Nanobody design against a Bacillota NUDIX hydrolase

The target is a NUDIX hydrolase from Bacillota, possibly one domain of a larger protein. Its site comprises a strand, the surrounding loops and part of a helix. Every structure and binding effect described here is computed from modelled interfaces, and none is measured.

Target sequence: MEHKTPKHIVAVAGYLTNEKDEVLLTKVHWRADTWELPGGQVEEGEALDQAVCREIKEETGLTVKPIGITGVYYNTSMHILAVVFKVAYVSGEIKIQSE

Starting nanobody: QVQLVESGGGLVQAGGSLRLSCAASGRTISDYDMGWFRQAQGKEREFVATISSSGRSTYYTNSVKGRFTISRDDATNTVYLQMNSLKPEDTAIYYCAAFGDIEVILVGSESLYDYWGQGTQVTVSS

Folding the sequences together gives this model.
């Protein structure tokens, strides 16, 4: 019998709200332009809280800091462990425009 | 540019239903994310619902979840708000709004929306 170590993709997403409970979302074009929490896959050697801040910066231009984990989810069909962080705004402006 | 005209407002008893329509002209709405806002007398305008340009993503303010449904028909250039189980606190002027070609949003933010209708009054009697 051959044993293989199970492998899972680790993904993170950030939940950012302002004082009016408005939620930061990004448009995911490969999923028919759906609005989703900003996030992505954790890179090798990357801490999860660093990954969520990196993904938010890359996708939105905002600098945020992690506050805590709000949820952990597993997608059994795609083998994805998803960790959702509550994050807090630090700095930056949303600069994504059509070009 | 895009002109938006709401209709379907009126007086309805609590527990009743209304369907609002937002007819767009000037441009097709196929490239626009669409939303509904409302403003009660003496209050700031507040977000109600939004639907993505593809129609696949919707978001609602908490007070209307499960009661209101936003939809779009790009062939007729129209957006709808189906309002069920209406309450007196739903009384407001309802505005249709649109924005386009934005990759990152704060859902519910008024400043996101470039085009606005004139509004239609909804009054829910107790």
């Amino acid at each position: 019998m051959e044993h293989k170590t199970p492998k899972h993709i680790v993904a993170v997403a950030g939940y950012l709200t302002n004082e009016k409970d408005e939620v930061l979302l990004t448009k995911v074009h490969w999923r028919a332009d759906t609005w989703e929490l900003p996030g992505g896959q954790v890179e090798e050697g990357e801490a999860l809280d660093q990954a969520v801040c990196r993904e938010i910066k890359e996708e939105t231009g905002l600098t945020v800091k992690p506050i805590g984990i709000t949820g952990v989810y597993y997608n059994t069909s795609m083998h994805i462990l998803a960790v959702v962080f509550k994050v807090a705004y630090v700095s930056g402006e949303i600069k994504i425009q059509s070009e | 540019q895009v002109q938006l005209v709401e209709s379907g407002g009126g007086l309805v008893q609590a527990g009743g239903s209304l369907r609002l329509s937002c007819a767009a002209s000037g441009r097709t709405i196929s490239d626009y994310d669409m939303g509904w806002f409302r403003q009660a007398q003496g209050k700031e305008r507040e977000f109600v619902a939004t639907i993505s340009s593809s129609g696949r993503s919707t978001y609602y303010t908490n007070s209307v979840k499960g009661r209101f449904t936003i939809s779009r028909d790009d062939a007729t250039n129209t957006v709808y708000l189906q309002m069920n189980s209406l309450k007196p606190e739903d009384t407001a002027i309802y505005y249709c709004a649109a924005f386009g070609d934005i990759e990152v949003i704060l859902v519910g933010s008024e400043s996101l929306y470039d085009y606005w209708g004139q509004g239609t009054q909804v009054t829910v009697s107790s």

Residues are numbered sequentially along each chain, without an antibody numbering scheme. In the starting model, the nanobody's CDR3 runs alongside target residues Val23 to Lys27, pairing backbone to backbone, while CDR1 and CDR2 meet the target loop from Ala32 to Trp35. Each step mutates the baseline, meaning the best nanobody so far, and is compared with it.

1. G108V replaces a CDR3 glycine that only grazes target Glu22. The mutation is predicted to weaken binding, and the baseline stays. The variant has no reliable modelled placement, so its contacts are unknown. A branched side chain may not fit here, or the loop may need glycine's flexibility.

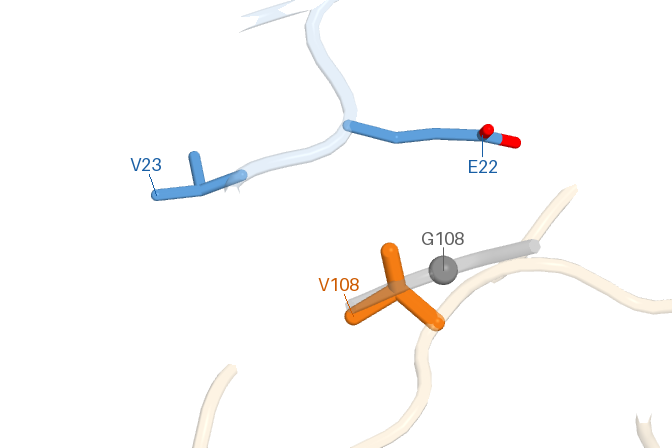
G108V laid onto the baseline pose near target Glu22 and Val23, with the old side chain gray, the new one orange and target residues blue. Each close-up shows one of several predicted models, with close polar atoms joined by dashes; the text follows the consensus of the predictions, so the two can differ.

2. D33N+I102L changes CDR1 Asp33, which forms a salt bridge with target Lys27 and hydrogen-bonds and packs against target Trp35, and CDR3 Ile102, which brushes both. The pair is expected to enhance affinity and becomes the baseline. Asn33 keeps only a light touch on Trp35, and Leu102 packs against target Ile96. Binder Asp101 takes over the Lys27 salt bridge, while binder Glu103 stops packing on target His29. The new hydrophobic contact and the substitute charge partner may together outweigh the losses.

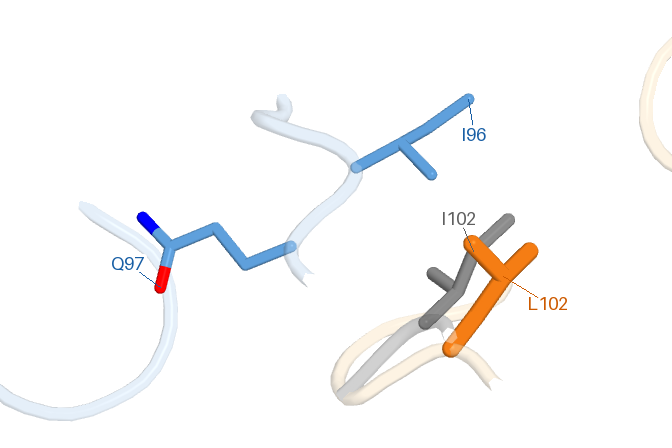
I102L beside target Ile96 and Gln97.

3. S53W+S57A+L106F+V107L spans two loops. In CDR2, Ser53 has no steady contact, and Ser57 rests on target Trp35 and hydrogen-bonds to its backbone. In CDR3, Leu106 lies against target Glu22, Leu24 and Ile94, while Val107 pairs with the backbone of target Val23 and touches Val23 and Leu25. The result is a predicted gain, and all four are carried forward. Trp53 packs on target Asp33, Ala57 sits against target Thr34, and Phe106 extends its patch to target Asn18. Leu107 retains the backbone bond and the Leu25 contact. Binder Ser54 and Leu102 gain hydrogen bonds to target Asp33 and Trp35 respectively, although binder Arg56 loses its packing. Larger side chains plausibly cover the surface better, but no one mutation can be credited.

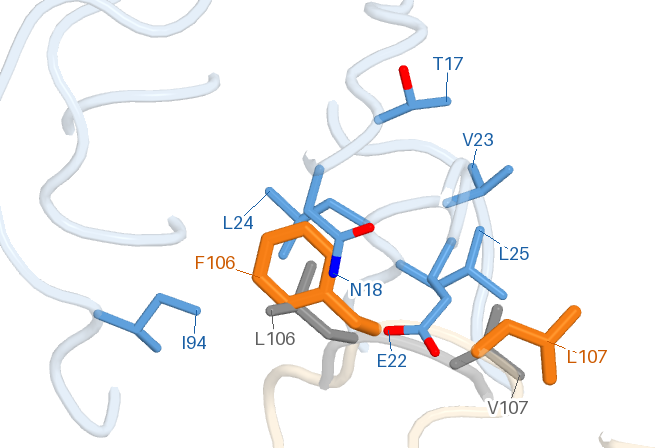
L106F and V107L with target Asn18, Glu22, Val23, Leu24, Leu25 and Ile94.

4. A57T enlarges the CDR2 alanine lying against target Thr34. A large loss is predicted, so alanine stays. The variant cannot be placed with confidence. Since both serine and alanine are accommodated here, threonine's branch may be too bulky for the space.

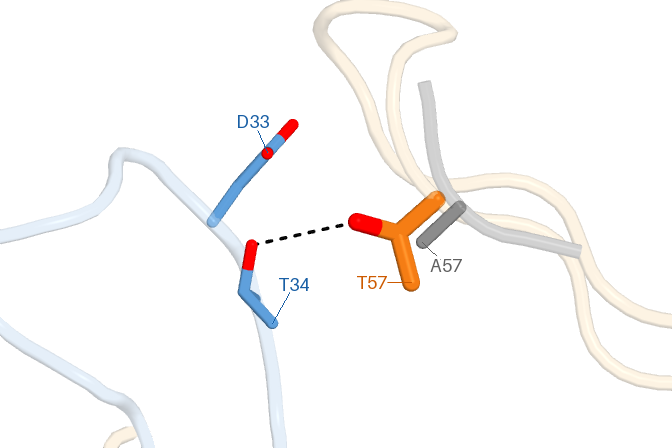
A57T next to target Asp33 and Thr34.

5. S54R+D101N+L102R+I105L alters Ser54, hydrogen-bonded to target Asp33, and Asp101, the partner of target Lys27. It also changes Leu102, whose backbone bonds to target Trp35, and Ile105, which packs on Trp35 and pairs with the backbone of target Leu25. The set is expected to reduce affinity sharply and is dropped. No dependable pose emerges. Removing an acid and adding arginines near Lys27 could be unfavorable, though the effects cannot be separated.

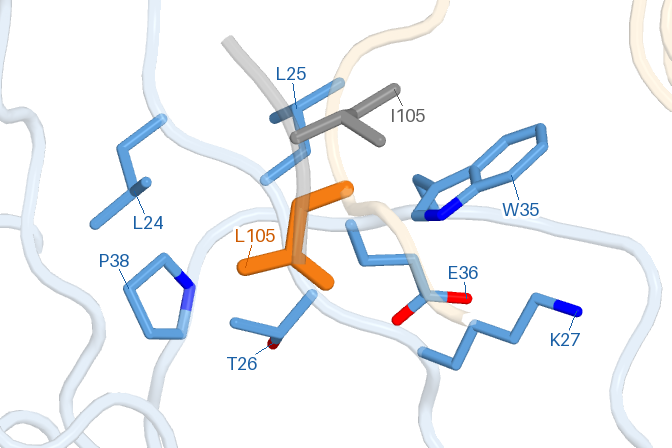
I105L laid onto the baseline pose near target Leu25, Lys27 and Trp35.

6. E103R reverses the charge of a CDR3 residue whose contact is a backbone pairing with target Lys27. This is predicted to be helpful, and the variant becomes the baseline. Arg103 preserves the pairing and adds a hydrogen bond from its backbone to target Gln97. With target Glu59 nearby, a long, positive side chain probably suits the area better than an acid.

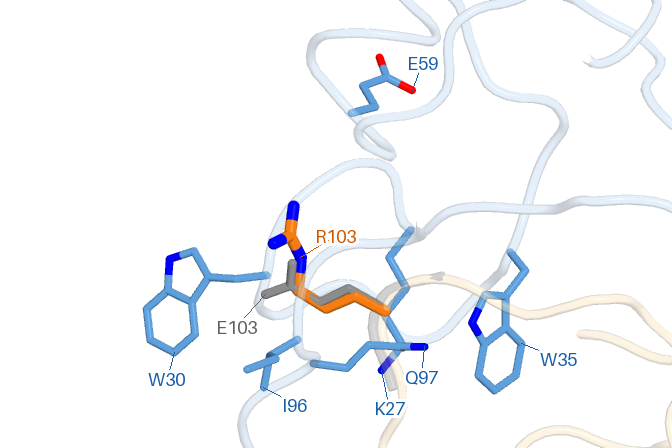
E103R among target Lys27, Glu59, Ile96 and Gln97.

7. G100P changes a CDR3 glycine with no steady target contact. It is predicted to strengthen binding and joins the baseline. Pro100 makes no steady contact either, although binder Trp53 gains a hydrogen bond to target Asp33. Local contacts do not explain the result, but proline restricts the backbone and may hold CDR3 closer to its bound shape.

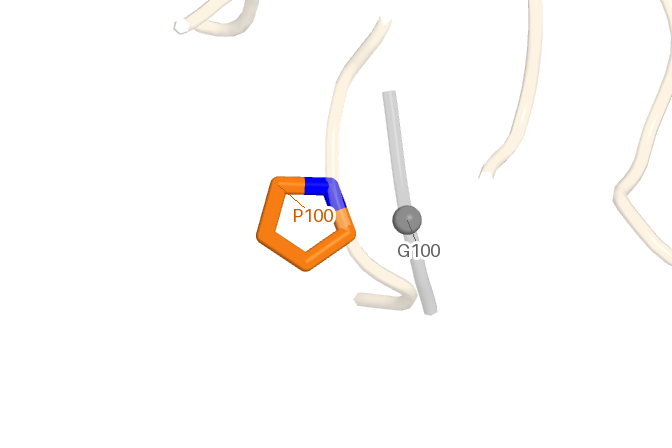
G100P, with no target residue close enough to be drawn.

8. Y59L replaces a CDR2 tyrosine that packs against target Leu25 and Trp35 and hydrogen-bonds to the Trp35 backbone. The mutation is predicted to be very harmful, and tyrosine is retained. Leu59 has no lasting contact with the target. Binder Trp53 also loses its hydrogen bond to target Asp33, while binder Leu102 picks up target Gln97. Leucine apparently lacks both the reach of the ring and the hydroxyl needed here.

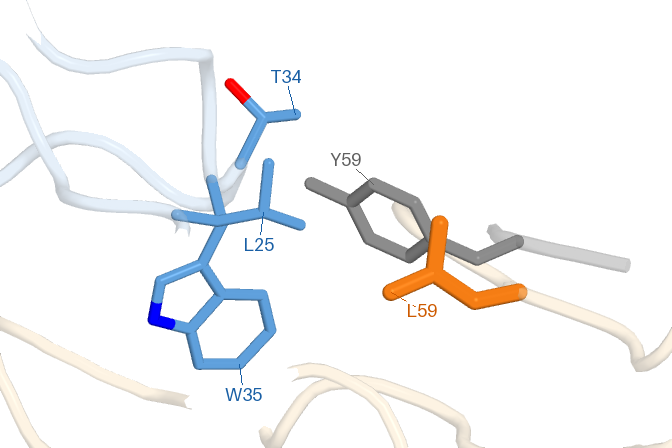
Y59L beside target Leu25, Thr34 and Trp35.

9. W53F+F99Y+R103L+F106L involves Trp53, bonded to target Asp33; Phe99, resting on target Trp35; and Phe106, covering target Asn18, Glu22, Leu24 and Ile94. In the present baseline, Arg103 hydrogen-bonds with target Thr26, Lys27, Glu59 and Gln97 and packs against the last three. Binding is predicted to weaken greatly, so the baseline holds. The model settles on no trustworthy arrangement. Phenylalanine and leucine cannot make the side-chain hydrogen bonds of Trp53 and Arg103, which may account for part of the loss.

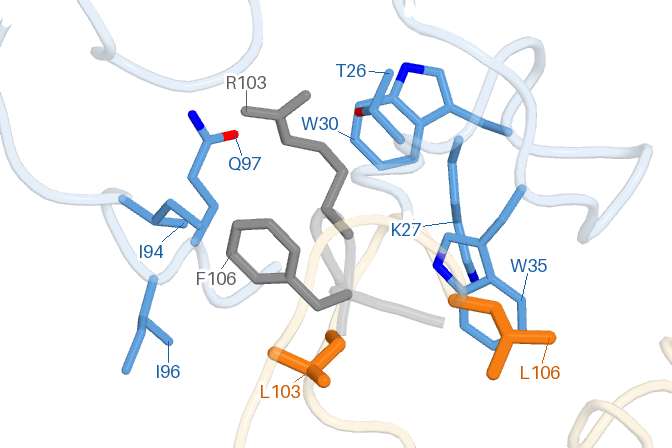
R103L and F106L laid onto the baseline pose near target Thr26, Lys27, Ile94 and Gln97.

10. R103W+L107N changes the arginine that reaches target Glu59 and Gln97, along with Leu107, which pairs with target Val23 and packs on target Leu25. The outcome is a large predicted loss, and neither mutation is kept. The binding geometry is uncertain. A rigid ring is unlikely to reproduce arginine's bonds, and polar asparagine is probably a poor neighbor for Leu25.

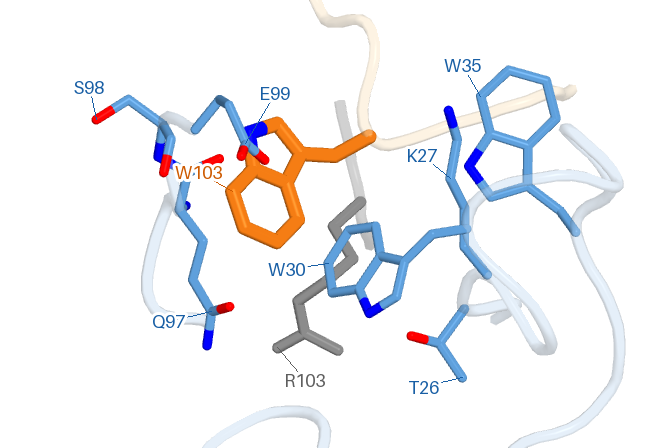
R103W laid onto the baseline pose near target Lys27, Trp30, Trp35 and Gln97.

11. S54G+D101P alters Ser54, which bonds to target Asp33 through both backbone and side chain, and Asp101, which bridges to target Lys27 but also lies near the like charge of target Asp33. The pair is expected to reduce affinity substantially and is set aside. Gly54 keeps only the backbone bond, and Pro101 packs on target Trp30. Binder Trp53 moves from target Asp33 to target Arg31, as binder Ser52 gains contacts with Asp33. The new contacts and the relief of repulsion seem insufficient to replace the salt bridge and hydrogen bonds.

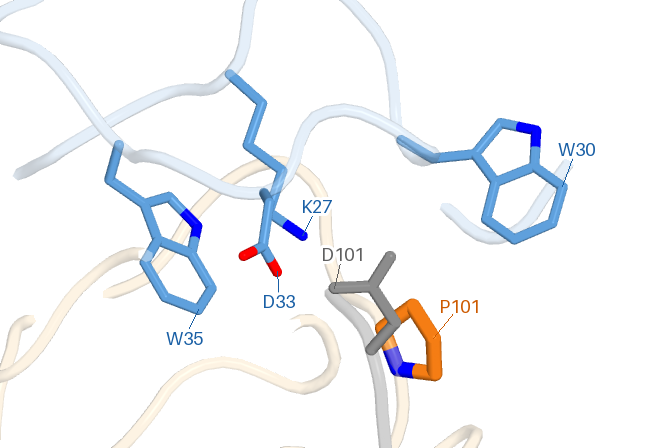
D101P with target Lys27, Trp30, Asp33 and Trp35.

12. R103Q+I105Y+F106V+S109H changes Arg103 by target Glu59 and Gln97, Ile105 against target Trp35, Phe106 over target Leu24 and Ile94, and Ser109, which skims target Glu22. Together they are predicted to be strongly harmful, leaving the baseline unchanged. No convincing complex is obtained. A shorter residue at 103, crowding at 105 and reduced coverage at 106 are all possible causes.

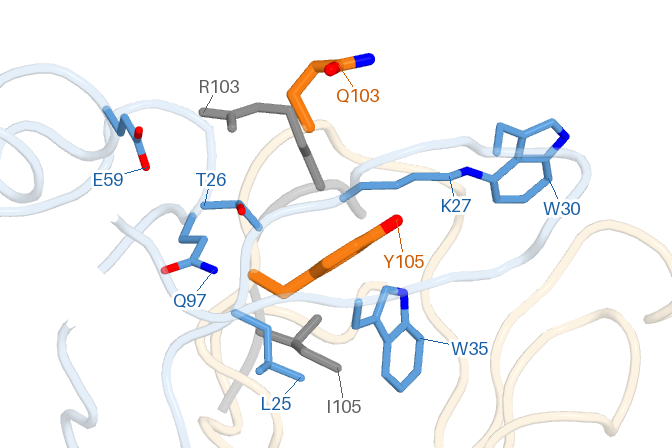
R103Q and I105Y near target Leu25, Lys27, Trp35, Glu59 and Gln97.

13. N33Y+R103N+V104Y+F106N replaces binder Asn33, which packs on target Trp35, and Arg103, with its bonds to target Glu59 and Gln97. It also changes Val104 and Phe106, which both touch target Leu24 and Ile94, with Val104 reaching target Thr60 too. Affinity is expected to fall steeply, and the set is discarded. The pose is unresolved. Tyrosine may overfill valine's space, while the new asparagines give up reach and hydrophobic surface.

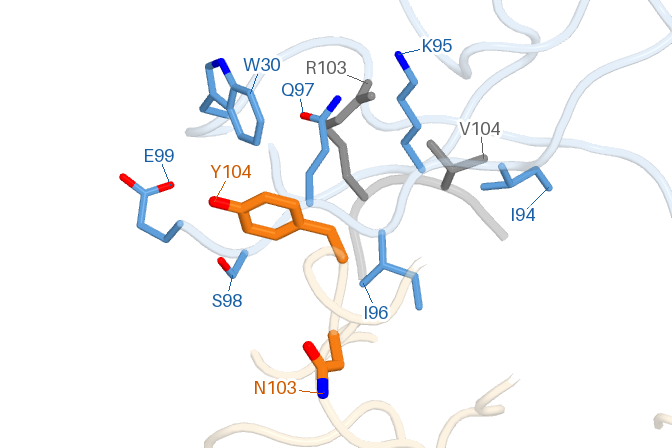
R103N and V104Y laid onto the baseline pose near target Ile94, Ile96 and Gln97.

14. N33T+S54K changes binder Asn33, against target Trp35, and binder Ser54, bonded to target Asp33. The prediction is for much weaker binding, so both original residues stay. The nanobody finds no reliable position. Lysine might seem a natural partner for aspartate, but it may be too long for a contact made at serine's range. The threonine could also contribute.

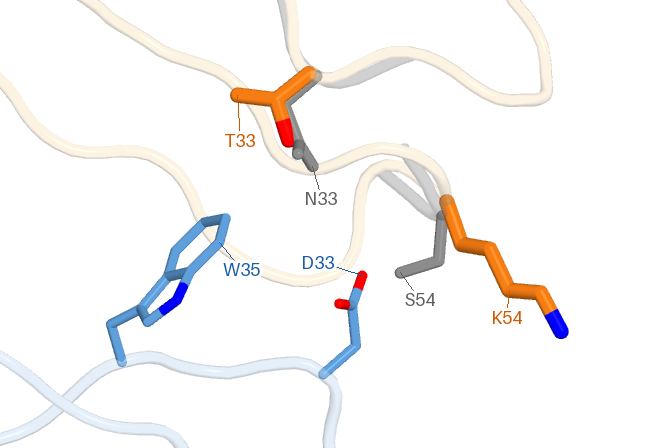
S54K and N33T laid onto the baseline pose by target Asp33 and Trp35.

15. S54D puts an acid in place of the serine that hydrogen-bonds to target Asp33. This alone gives a large predicted loss and is not adopted. Although there is no credible pose to inspect, replacing a hydrogen-bond donor with a negative charge beside another negative charge is a likely cause.

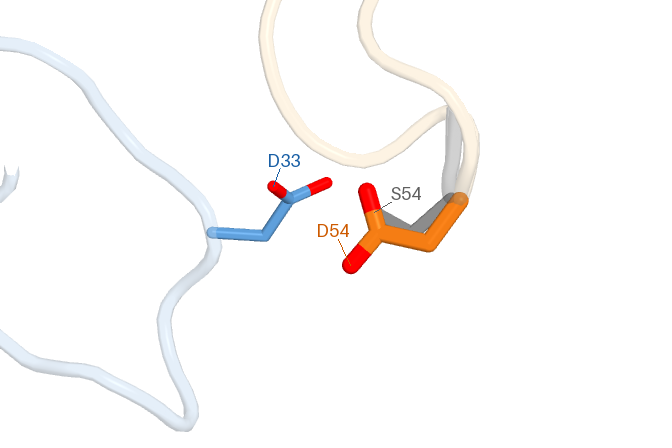
S54D laid onto the baseline pose beside target Asp33.

16. S54M+L102Y changes the same serine at target Asp33, plus Leu102, whose backbone bonds to target Trp35. The combination is expected to reduce affinity, and the baseline stands. Met54 keeps the backbone bond and packing but loses the side-chain hydrogen bond. Tyr102 keeps its backbone bond and adds packing on target Ile96 and Gln97. Binder Ser52 and Gly55 gain bonds to target Asp33, while binder Trp53 stops packing on it. The missing hydroxyl at 54 may outweigh these additions, though tyrosine's own effect is unknown.

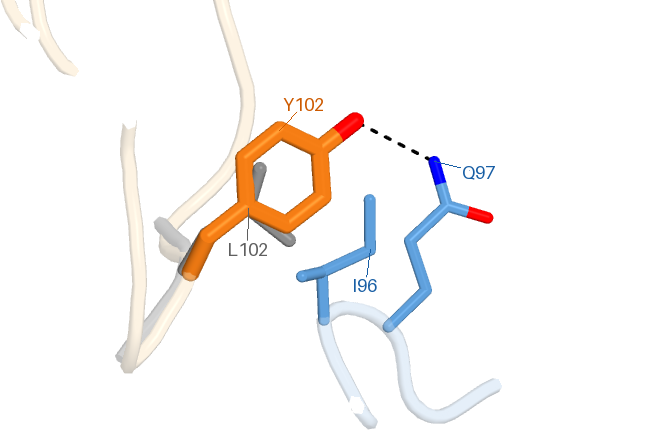
L102Y beside target Ile96 and Gln97.

17. R103G removes the side chain that packs against target Lys27, Glu59 and Gln97 and hydrogen-bonds to the latter two. The mutation is predicted to weaken binding severely, so arginine stays. Gly103 holds only the backbone pairing with Lys27, and the nanobody shifts on the target. This suggests that the arginine side chain helps set the pose, although glycine may also loosen the loop.

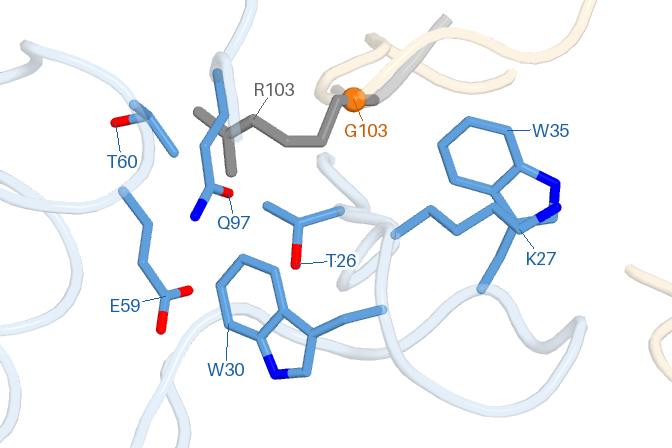
R103G with target Thr26, Lys27, Glu59 and Gln97.

18. G108R places a long, positive side chain on the glycine that lightly touches target Glu22. A large loss is predicted, and glycine remains. No pose can be assigned with confidence. Valine and arginine are chemically very different and both are disfavored, which points to limited room or a backbone shape that needs glycine.

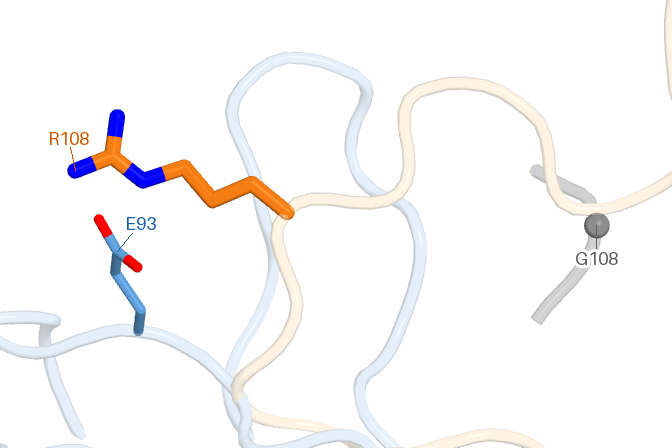
G108R laid onto the baseline pose near target Glu93.

19. I105A+F106K changes Ile105, which pairs with target Leu25 and packs on target Trp35, and Phe106, which covers target Asn18, Glu22, Leu24 and Ile94. The pair is predicted to be very harmful and is not carried forward. The modelled placement is unreliable. Alanine probably leaves a gap at Trp35, and lysine would bring charge onto a partly hydrophobic patch, even with Glu22 nearby.

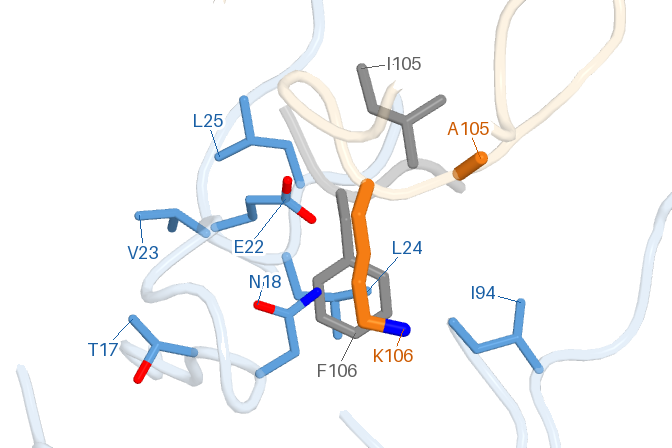
F106K and I105A laid onto the baseline pose near target Asn18, Glu22, Leu24, Leu25 and Ile94.

The best design overall is the baseline from step 7, carrying D33N+S53W+S57A+G100P+I102L+E103R+L106F+V107L. It is predicted to bind far more strongly than the starting nanobody, and its interface is modelled with confidence.

Final nanobody: QVQLVESGGGLVQAGGSLRLSCAASGRTISDYNMGWFRQAQGKEREFVATISWSGRATYYTNSVKGRFTISRDDATNTVYLQMNSLKPEDTAIYYCAAFPDLRVIFLGSESLYDYWGQGTQVTVSS

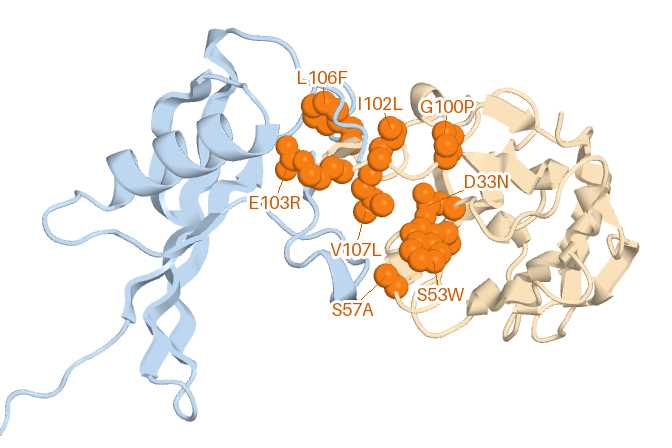
The final complex, with the target pale blue, the binder pale orange and the side chains that differ from the start as orange spheres.

Against this target, the predictions favor a CDR3 whose backbone at 103, 105 and 107 pairs with target Lys27, Leu25 and Val23. Its preferred side chains are arginine at 103, reaching target Glu59 and Gln97, and hydrophobic residues from 104 to 107. Val104 and Phe106 cover target Leu24 and Ile94, while Ile105 and Leu107 face target Trp35 and Leu25. Proline at 100 and glycine at 108 appear to support the loop's shape, and an acid at 101 partners target Lys27.

Outside CDR3, the models favor Tyr59 against target Leu25 and Trp35, a small residue at 57 beside target Thr34, and hydrogen-bond donors at 52 to 54 around target Asp33. The clearest things to avoid, each a predicted loss on its own, are an acid at 54, threonine at 57, leucine at 59, glycine at 103, and valine or arginine at 108. Bulky residues at 54 and polar ones at 106 or 107 also look unfavorable, but that evidence comes only from combined mutations.